The target was a UfSP1/2/DUB catalytic domain-containing protein from Dothideomycetidae, or possibly one domain of it, with the sequence: MAASEKVAITPAQRLGKRELGPYAFEERMPARLVSMLTHEGDANRFSGVIERLAGLIEHDQNVETAYLCSKAVDQIWKLPDEGPHFCGYRNIQMLWSVLHAIGHDGLDSQASRPSVLDIQDMIEKAWDAGFNEHGRAATGGVRGTRKYIGTSEAEALMLSLRIPCTGRVFDGKGAWDRLLDSIDVYFSSAARDSIYGKVRVTGCMPIFLQRPKHSITVVGFERTRSGKRRLLFFDPAWRPPAHIMRPLDFKLSGMRASLTHRMYRKNQWVLNKSFQAFETLEILRE

The starting design was a 66-residue minibinder: MTREEYDELEKLRDEFLRAFMKYAFEYADNTGPSKEEEANAVKLFDIISDALSDILSKLREELNKQ

Co-folded model of the target and the binder:
Amino acid sequence: MAASEKVAITPAQRLGKRELGPYAFEERMPARLVSMLTHEGDANRFSGVIERLAGLIEHDQNVETAYLCSKAVDQIWKLPDEGPHFCGYRNIQMLWSVLHAIGHDGLDSQASRPSVLDIQDMIEKAWDAGFNEHGRAATGGVRGTRKYIGTSEAEALMLSLRIPCTGRVFDGKGAWDRLLDSIDVYFSSAARDSIYGKVRVTGCMPIFLQRPKHSITVVGFERTRSGKRRLLFFDPAWRPPAHIMRPLDFKLSGMRASLTHRMYRKNQWVLNKSFQAFETLEILRE
Amino acid sequence: MTREEYDELEKLRDEFLRAFMKYAFEYADNTGPSKEEEANAVKLFDIISDALSDILSKLREELNKQ
């Protein structure tokens, strides 16, 4: 067990406990949702967004340097009518897409994509095996429910599969800047020896990022010429625009390119320093 | 304002900005706007999204003081 986070906060201070959502005490979600998730499929995913995003960023004259995670990551989003409950699970599925593509040893016996329901079972099994066992007490169990999950549940799952990872907490005054510093180091370290230029597509894993009531997958980081730092992320609440899903040789320019780039850095209106509390889960190499 | 009312405002902001982008893309596909018109649309998006973010951030801060 190589990855262990420094945790100094009580269960009441964890982002997940108070923020389990409107169904915090639910024993079982409606049968309609169970049926929907049982037949989930994989139509709610798209591969290749990183390469397209790299092209968009190259044309943004205000960006000085940008880093992107592994191009193997899929963008995965919520199903129609599933509600806002399962963002944490969709983010785990995005991490999973990279782990699967690289053939990580922890996934030798696992399906190429576990469903939301499969992930709930895997989290509970991880708790039973002793990984972050306090999570069961903090949530009351997640199997079959609409309870929100966060970094602690994702960490338990990954560690139970022998996938080393590190959780980090950023709270209080200056939390946003400390989060950005951490992500800056993560991406720049991944690129430092072999990747250069304005837009640097690395082989690193995306990052699971939790803020109060919502989680996202951080896929990149950019710095403007004025020194502003911005996260690039896949938000499970949003699917790619149709023109992103066209063949790669279709070039985007003008307003479409500019607005599409902004969709992937919506942190200016969805995630910013006013949230003051953040958690990350970083998958370690090896 | 209640936390539930605030949460609804966040949802409405997200829905509005998504609709703005969808409409802007459809407009571009159907009309072939000039480079100046495209630049103005992006600037308008930035102005509106920044203003909504600022308003919601202030409301969140006040709600957290209650």

The site centred on a helical stretch of the target, where hydrophobic M255, L259 and M263 lay beside positively charged R256 and R262. The binder covered it with M21, F25 and D29 from helix 1 and E38, V42, F45 and D46 from helix 2. Further contacts reached target K213, W238, W269, S274 and F275.

All structures and changes in binding described here were computed, and none was measured. Each variant was made from, and compared with, the best design up to that point, termed the working design. Mutations always refer to the binder.

## Variant 1: D29Y

The prediction flagged D29Y as probably much looser in binding than the starting design. D29, on helix 1, had formed a salt bridge with target R256, which a neutral tyrosine cannot reproduce. The variant could not be placed reliably on the target, so loss of this charge pair remained an inferred cause.

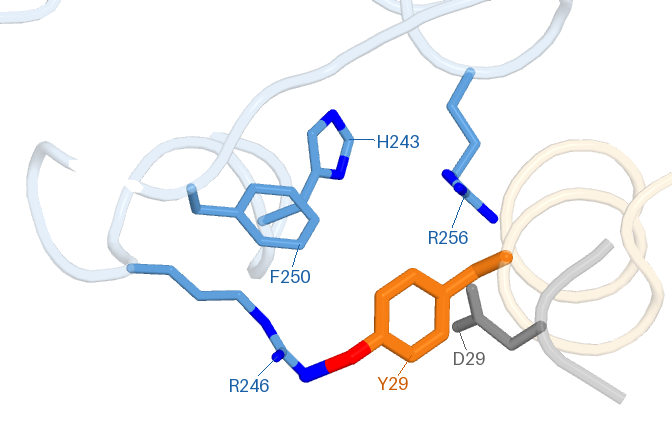
D29Y near target H243, R246, F250 and R256, with the old side chain in gray, the new one in orange and target residues in blue. Throughout, dashed lines are the polar contacts of just the one model drawn; some don't hold up in repeat predictions, and the text doesn't count them.

## Variant 2: V42Y

The V42Y mutation was predicted to hurt binding severely. On helix 2, V42 had nestled among target M255, S258, L259 and R262. No dependable structure emerged with tyrosine, whose ring was probably too large for a space suited to valine.

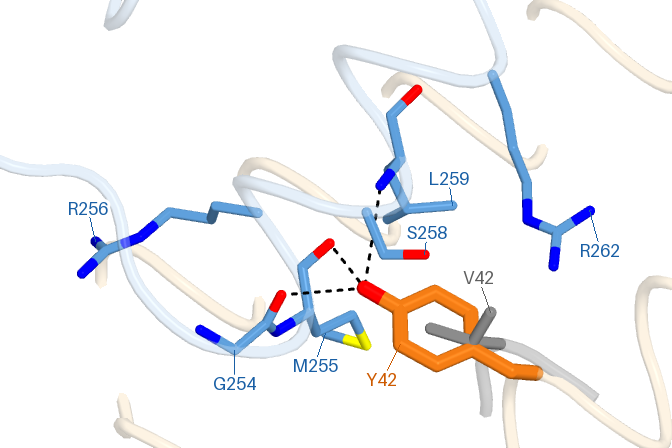
V42Y among target M255, S258, L259 and R262.

## Variant 3: F45L

In the model, F45L left the binder holding the target far less tightly. The ring of F45, on helix 2, had rested against target L259, R262 and W269. Leucine is also hydrophobic but lacks a broad, flat face, and may have covered this surface poorly, although its position was uncertain.

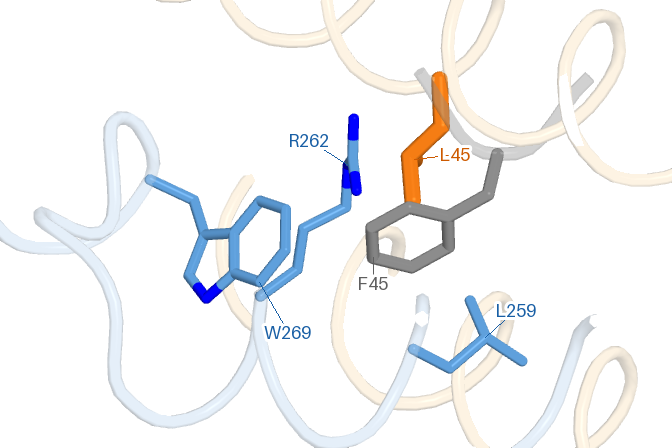
F45L beside target L259, R262 and W269.

## Variant 4: S49W

Once the binder acquired S49W, the complex was expected to be much less stable. S49, on helix 2, had already lain against target W269, which suggested little room for a second bulky ring. The variant gave no trustworthy pose in which to confirm a clash.

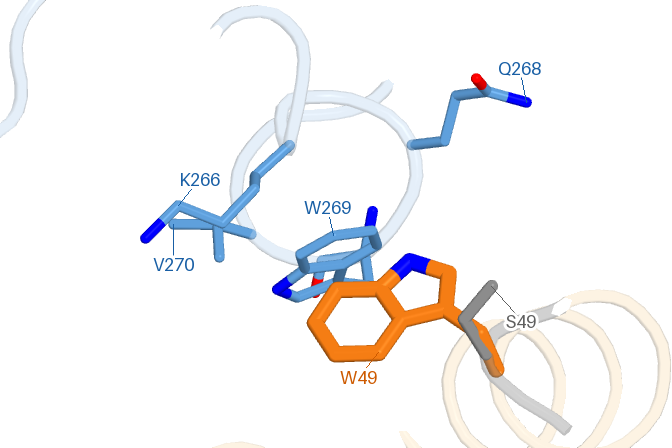
S49W laid onto the earlier design's pose, near target K266, Q268, W269 and V270.

## Variant 5: F25G

Compared with the working design, the F25G variant was predicted to bind more weakly. F25, on helix 1, had spanned target P241, H243, R256 and L259. Glycine removes the side chain and tends to loosen helices; with the new arrangement unresolved, either effect could have contributed.

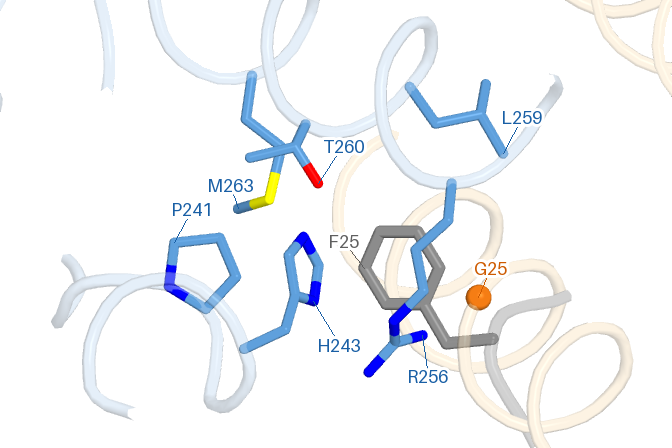
F25G with target P241, H243, R256 and L259.

## Variant 6: E38L

Applied to the working design, E38L disfavored predicted binding. E38, on helix 2, had touched target G254 and M255 and hydrogen-bonded to the M255 backbone. Leucine's side chain cannot make that bond and presumably suited the exposed backbone less well, but its contacts could not be established.

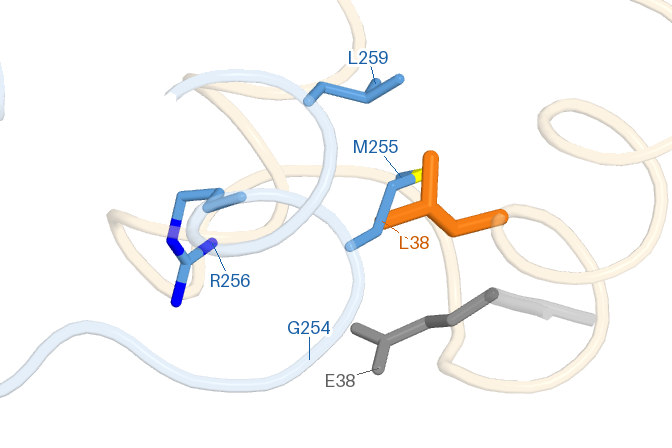
E38L superimposed on the earlier design's pose, beside target G254, M255, R256 and L259.

## Variant 7: A28E

A28E was flagged as likely to bind far more loosely in the computed complex. A28, on helix 1, had only grazed target M255 and R256. Although glutamate can pair with arginine, here it may have crowded the interface or repelled binder D29. No reliable pose was available to decide.

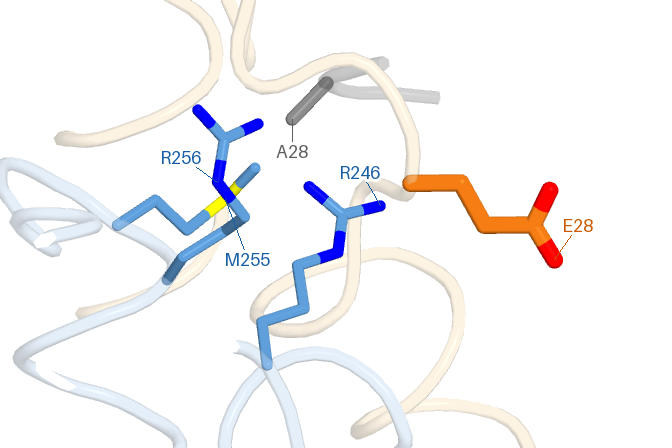
A28E placed on the earlier design's pose, near target R246, M255 and R256.

## Variant 8: M21V

The M21V mutation was predicted to help binding greatly, and this variant became the working design. M21, on helix 1, had contacted target L259, R262 and M263, whereas valine kept only L259 and M263. Binder R18 gained contact with target M263, and binder F25 with target M255. Meanwhile F25 left target P241, and binder R13 lost its packing and backbone hydrogen bond with target W269.

A compact, less flexible side chain plausibly let the helix settle better over the hydrophobic patch, though the contacts alone did not explain the size of the gain.

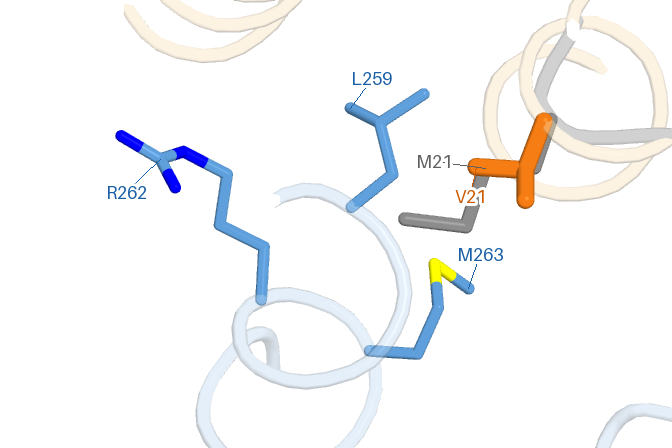
M21V facing target L259, R262 and M263.

## Variant 9: D29Y with V21 present

Made in the new working design, D29Y left the binder with a far weaker predicted hold. D29 had still been paired with target R256, and the tyrosine variant again had no well-defined placement. The same result in both backgrounds supported a need for negative charge here.

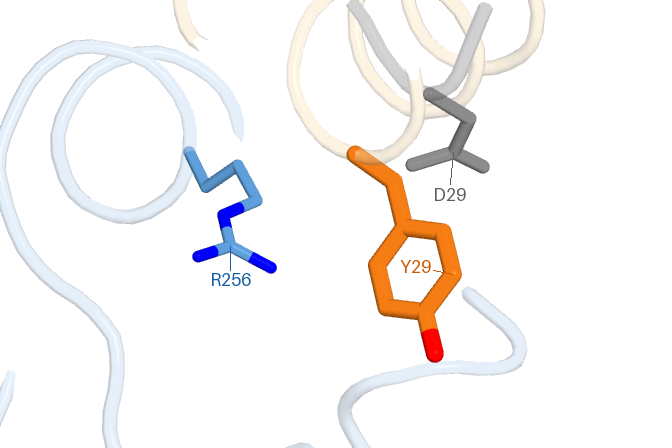
D29Y opposite target R256.

## Variant 10: D46P

With D46P in the binder, the modelled complex was much less stable. D46, on helix 2, had lain against target R262 and formed a salt bridge with it. Proline both removes the charge and disrupts helical hydrogen bonding, and this variant, which lacked a credible pose, could not separate the two effects.

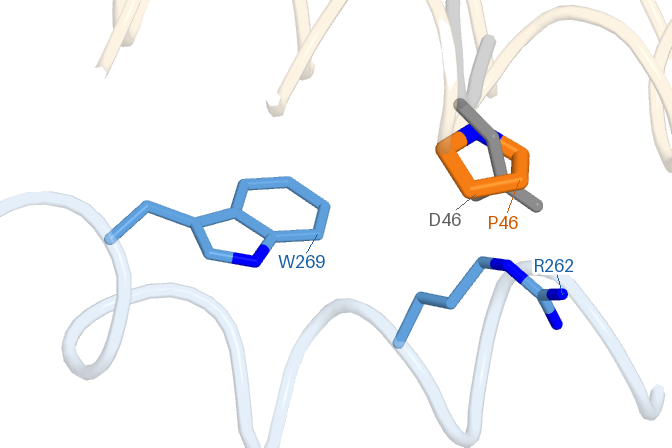
D46P laid onto the earlier design's pose, beside target R262 and W269.

## Variant 11: E38F and S53A

Set against the working design, the variant carrying E38F and S53A was computed to bind far more weakly. On helix 2, E38 had contacted target M255 and bonded to its backbone, while S53 had touched target W269. Neither replacement could be located with confidence. The result echoed E38L, again suggesting that a hydrophobic residue was ill suited to position 38, but S53A may have shared responsibility.

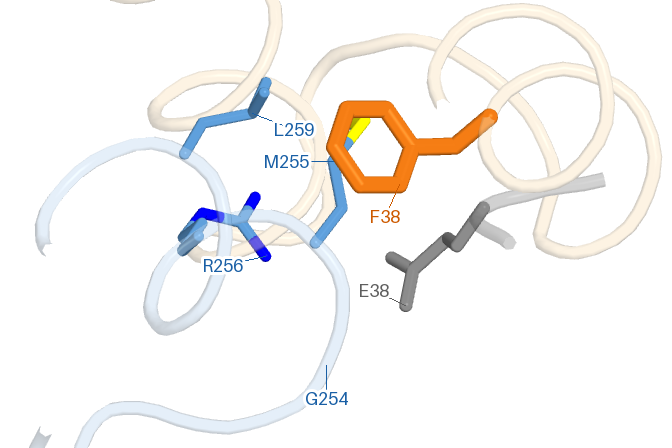
E38F superimposed on the earlier design's pose, near target G254, M255, R256 and L259.

## Variant 12: N64D

Introduced into the working design, N64D was neutral for predicted binding and was not retained. N64, near the end of helix 2, had hydrogen-bonded to the backbone of target S274, which aspartate merely brushed. The bond from binder E38 to the target M255 backbone also disappeared, so neither bond appeared essential.

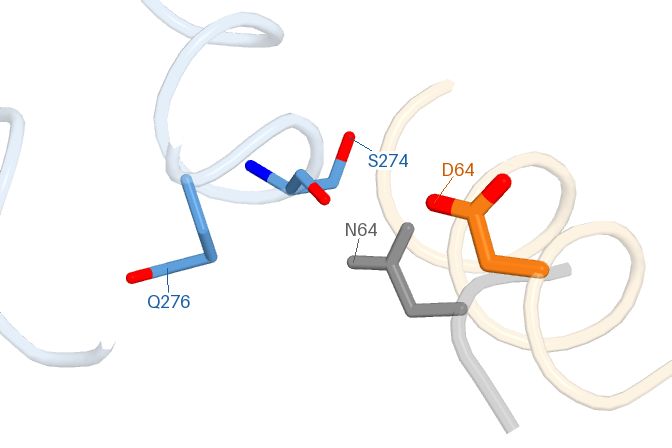
N64D near target S274 and Q276.

## Variant 13: R60S

The prediction marked R60S as probably indistinguishable from the working design, which was kept. R60, on helix 2, had leaned on target S274 and F275, and serine reached only S274. The long arginine side chain apparently added little at this edge of the site.

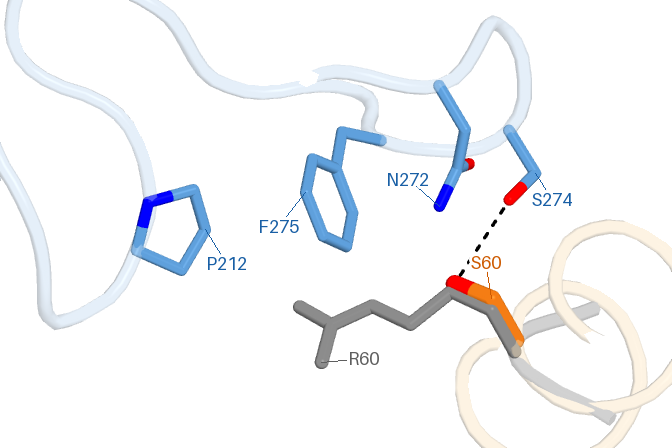
R60S with target P212, N272, S274 and F275.

## Variant 14: D14Y

The D14Y mutation made little difference to computed binding and was not carried forward. D14, on helix 1, had scarcely reached target W238, whereas tyrosine lay against target W238, N267 and Q268. Binder E38 again lost its hydrogen bond to target M255. The added packing may have been offset, or may simply have been worth little.

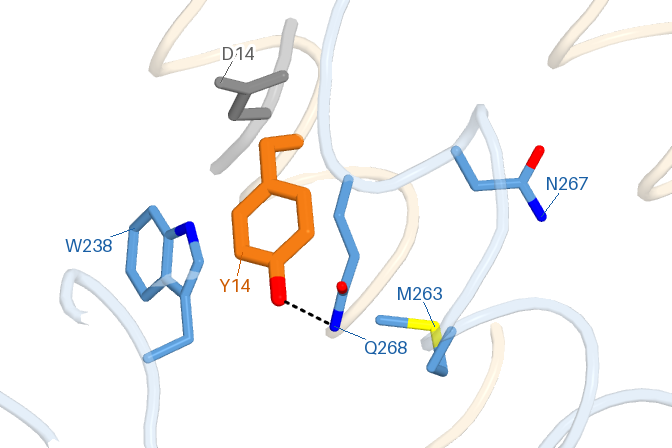
D14Y among target W238, M263, N267 and Q268.

## Variant 15: E4D and Y27W

Together, E4D and Y27W were predicted to leave the binder more tightly bound, and both entered the working design. Neither helix 1 position had previously kept a steady contact with the target. D4 now formed a salt bridge with target K213, and W27 covered target M255, while binder E38 lost its bond to the M255 backbone. The charge pair, the larger ring or both could have produced the gain, as neither was tested alone.

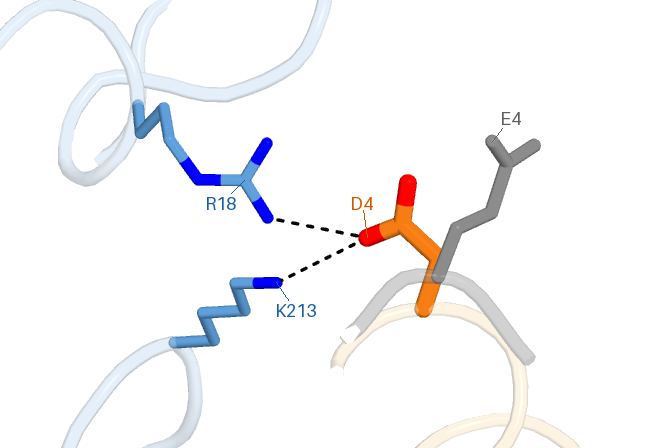
E4D with target R18 and K213.

## Variant 16: R3E

When the binder acquired R3E, the complex was expected to be more stable, and the mutation was retained. R3, at the start of helix 1, had made no lasting target contact. Glutamate only just reached target K213, and binder Y6 gained a hydrogen bond to target N272. Reversing the charge probably made this end of the helix more compatible with the lysine, even without a direct salt bridge.

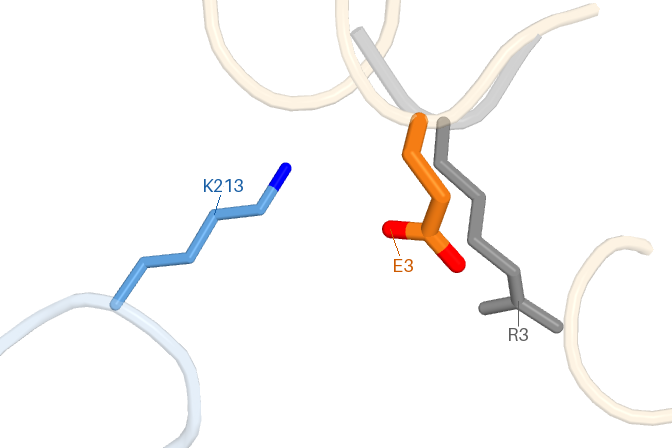
R3E near target K213.

## Variant 17: F45M and E61L

Relative to the working design, the variant with F45M and E61L was predicted to bind more weakly, and it was set aside. At position 45, methionine kept target L259 and R262 but exchanged M263 for K266. Further along helix 2, L61 lay against target S274, replacing the hydrogen bond made by E61. A preference for the aromatic ring would agree with F45L, although the lost bond could also have mattered.

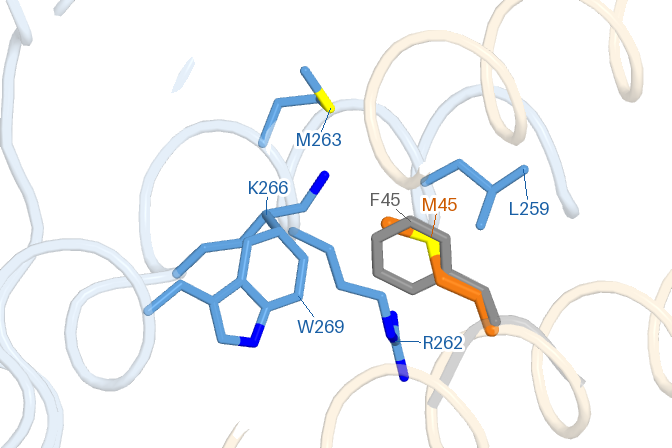
F45M among target L259, R262, M263, K266 and W269.

## The resulting design and the target's preferences

The best design of the series carried R3E, E4D, M21V and Y27W. Its interface was modelled with confidence, and its predicted binding was far better than that of the start.

Its sequence was: MTEDEYDELEKLRDEFLRAFVKYAFEWADNTGPSKEEEANAVKLFDIISDALSDILSKLREELNKQ

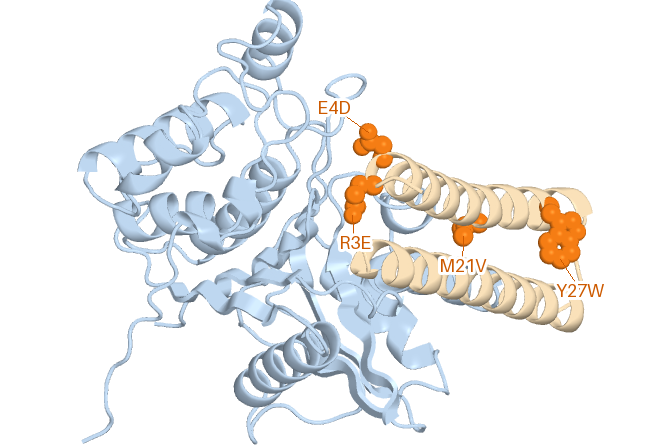
The whole final complex, with the target in pale blue, the binder in pale orange and side chains that differ from the start as orange spheres.

The predictions favored a closely fitted hydrophobic core over target M255, L259 and M263, with compact valines at binder positions 21 and 42 and phenylalanine rings at 25 and 45. Around it they favored acidic side chains facing the target's positive charges: D29 opposite R256, D46 opposite R262, and an acidic start to helix 1 near K213. Tryptophan at binder position 27 and aspartate at 4 were supported only as a pair. Glutamate remained the preferred residue at 38, even though its hydrogen bond to the target backbone seemed dispensable.

The substitutions tried at binder positions 14, 60 and 64 were tolerated without benefit. The predictions argued against large rings at 42 and 49, glutamate at 28, hydrophobic replacements at 29 and 38, loss of the ring at 45, and helix-breaking glycine at 25 or proline at 46.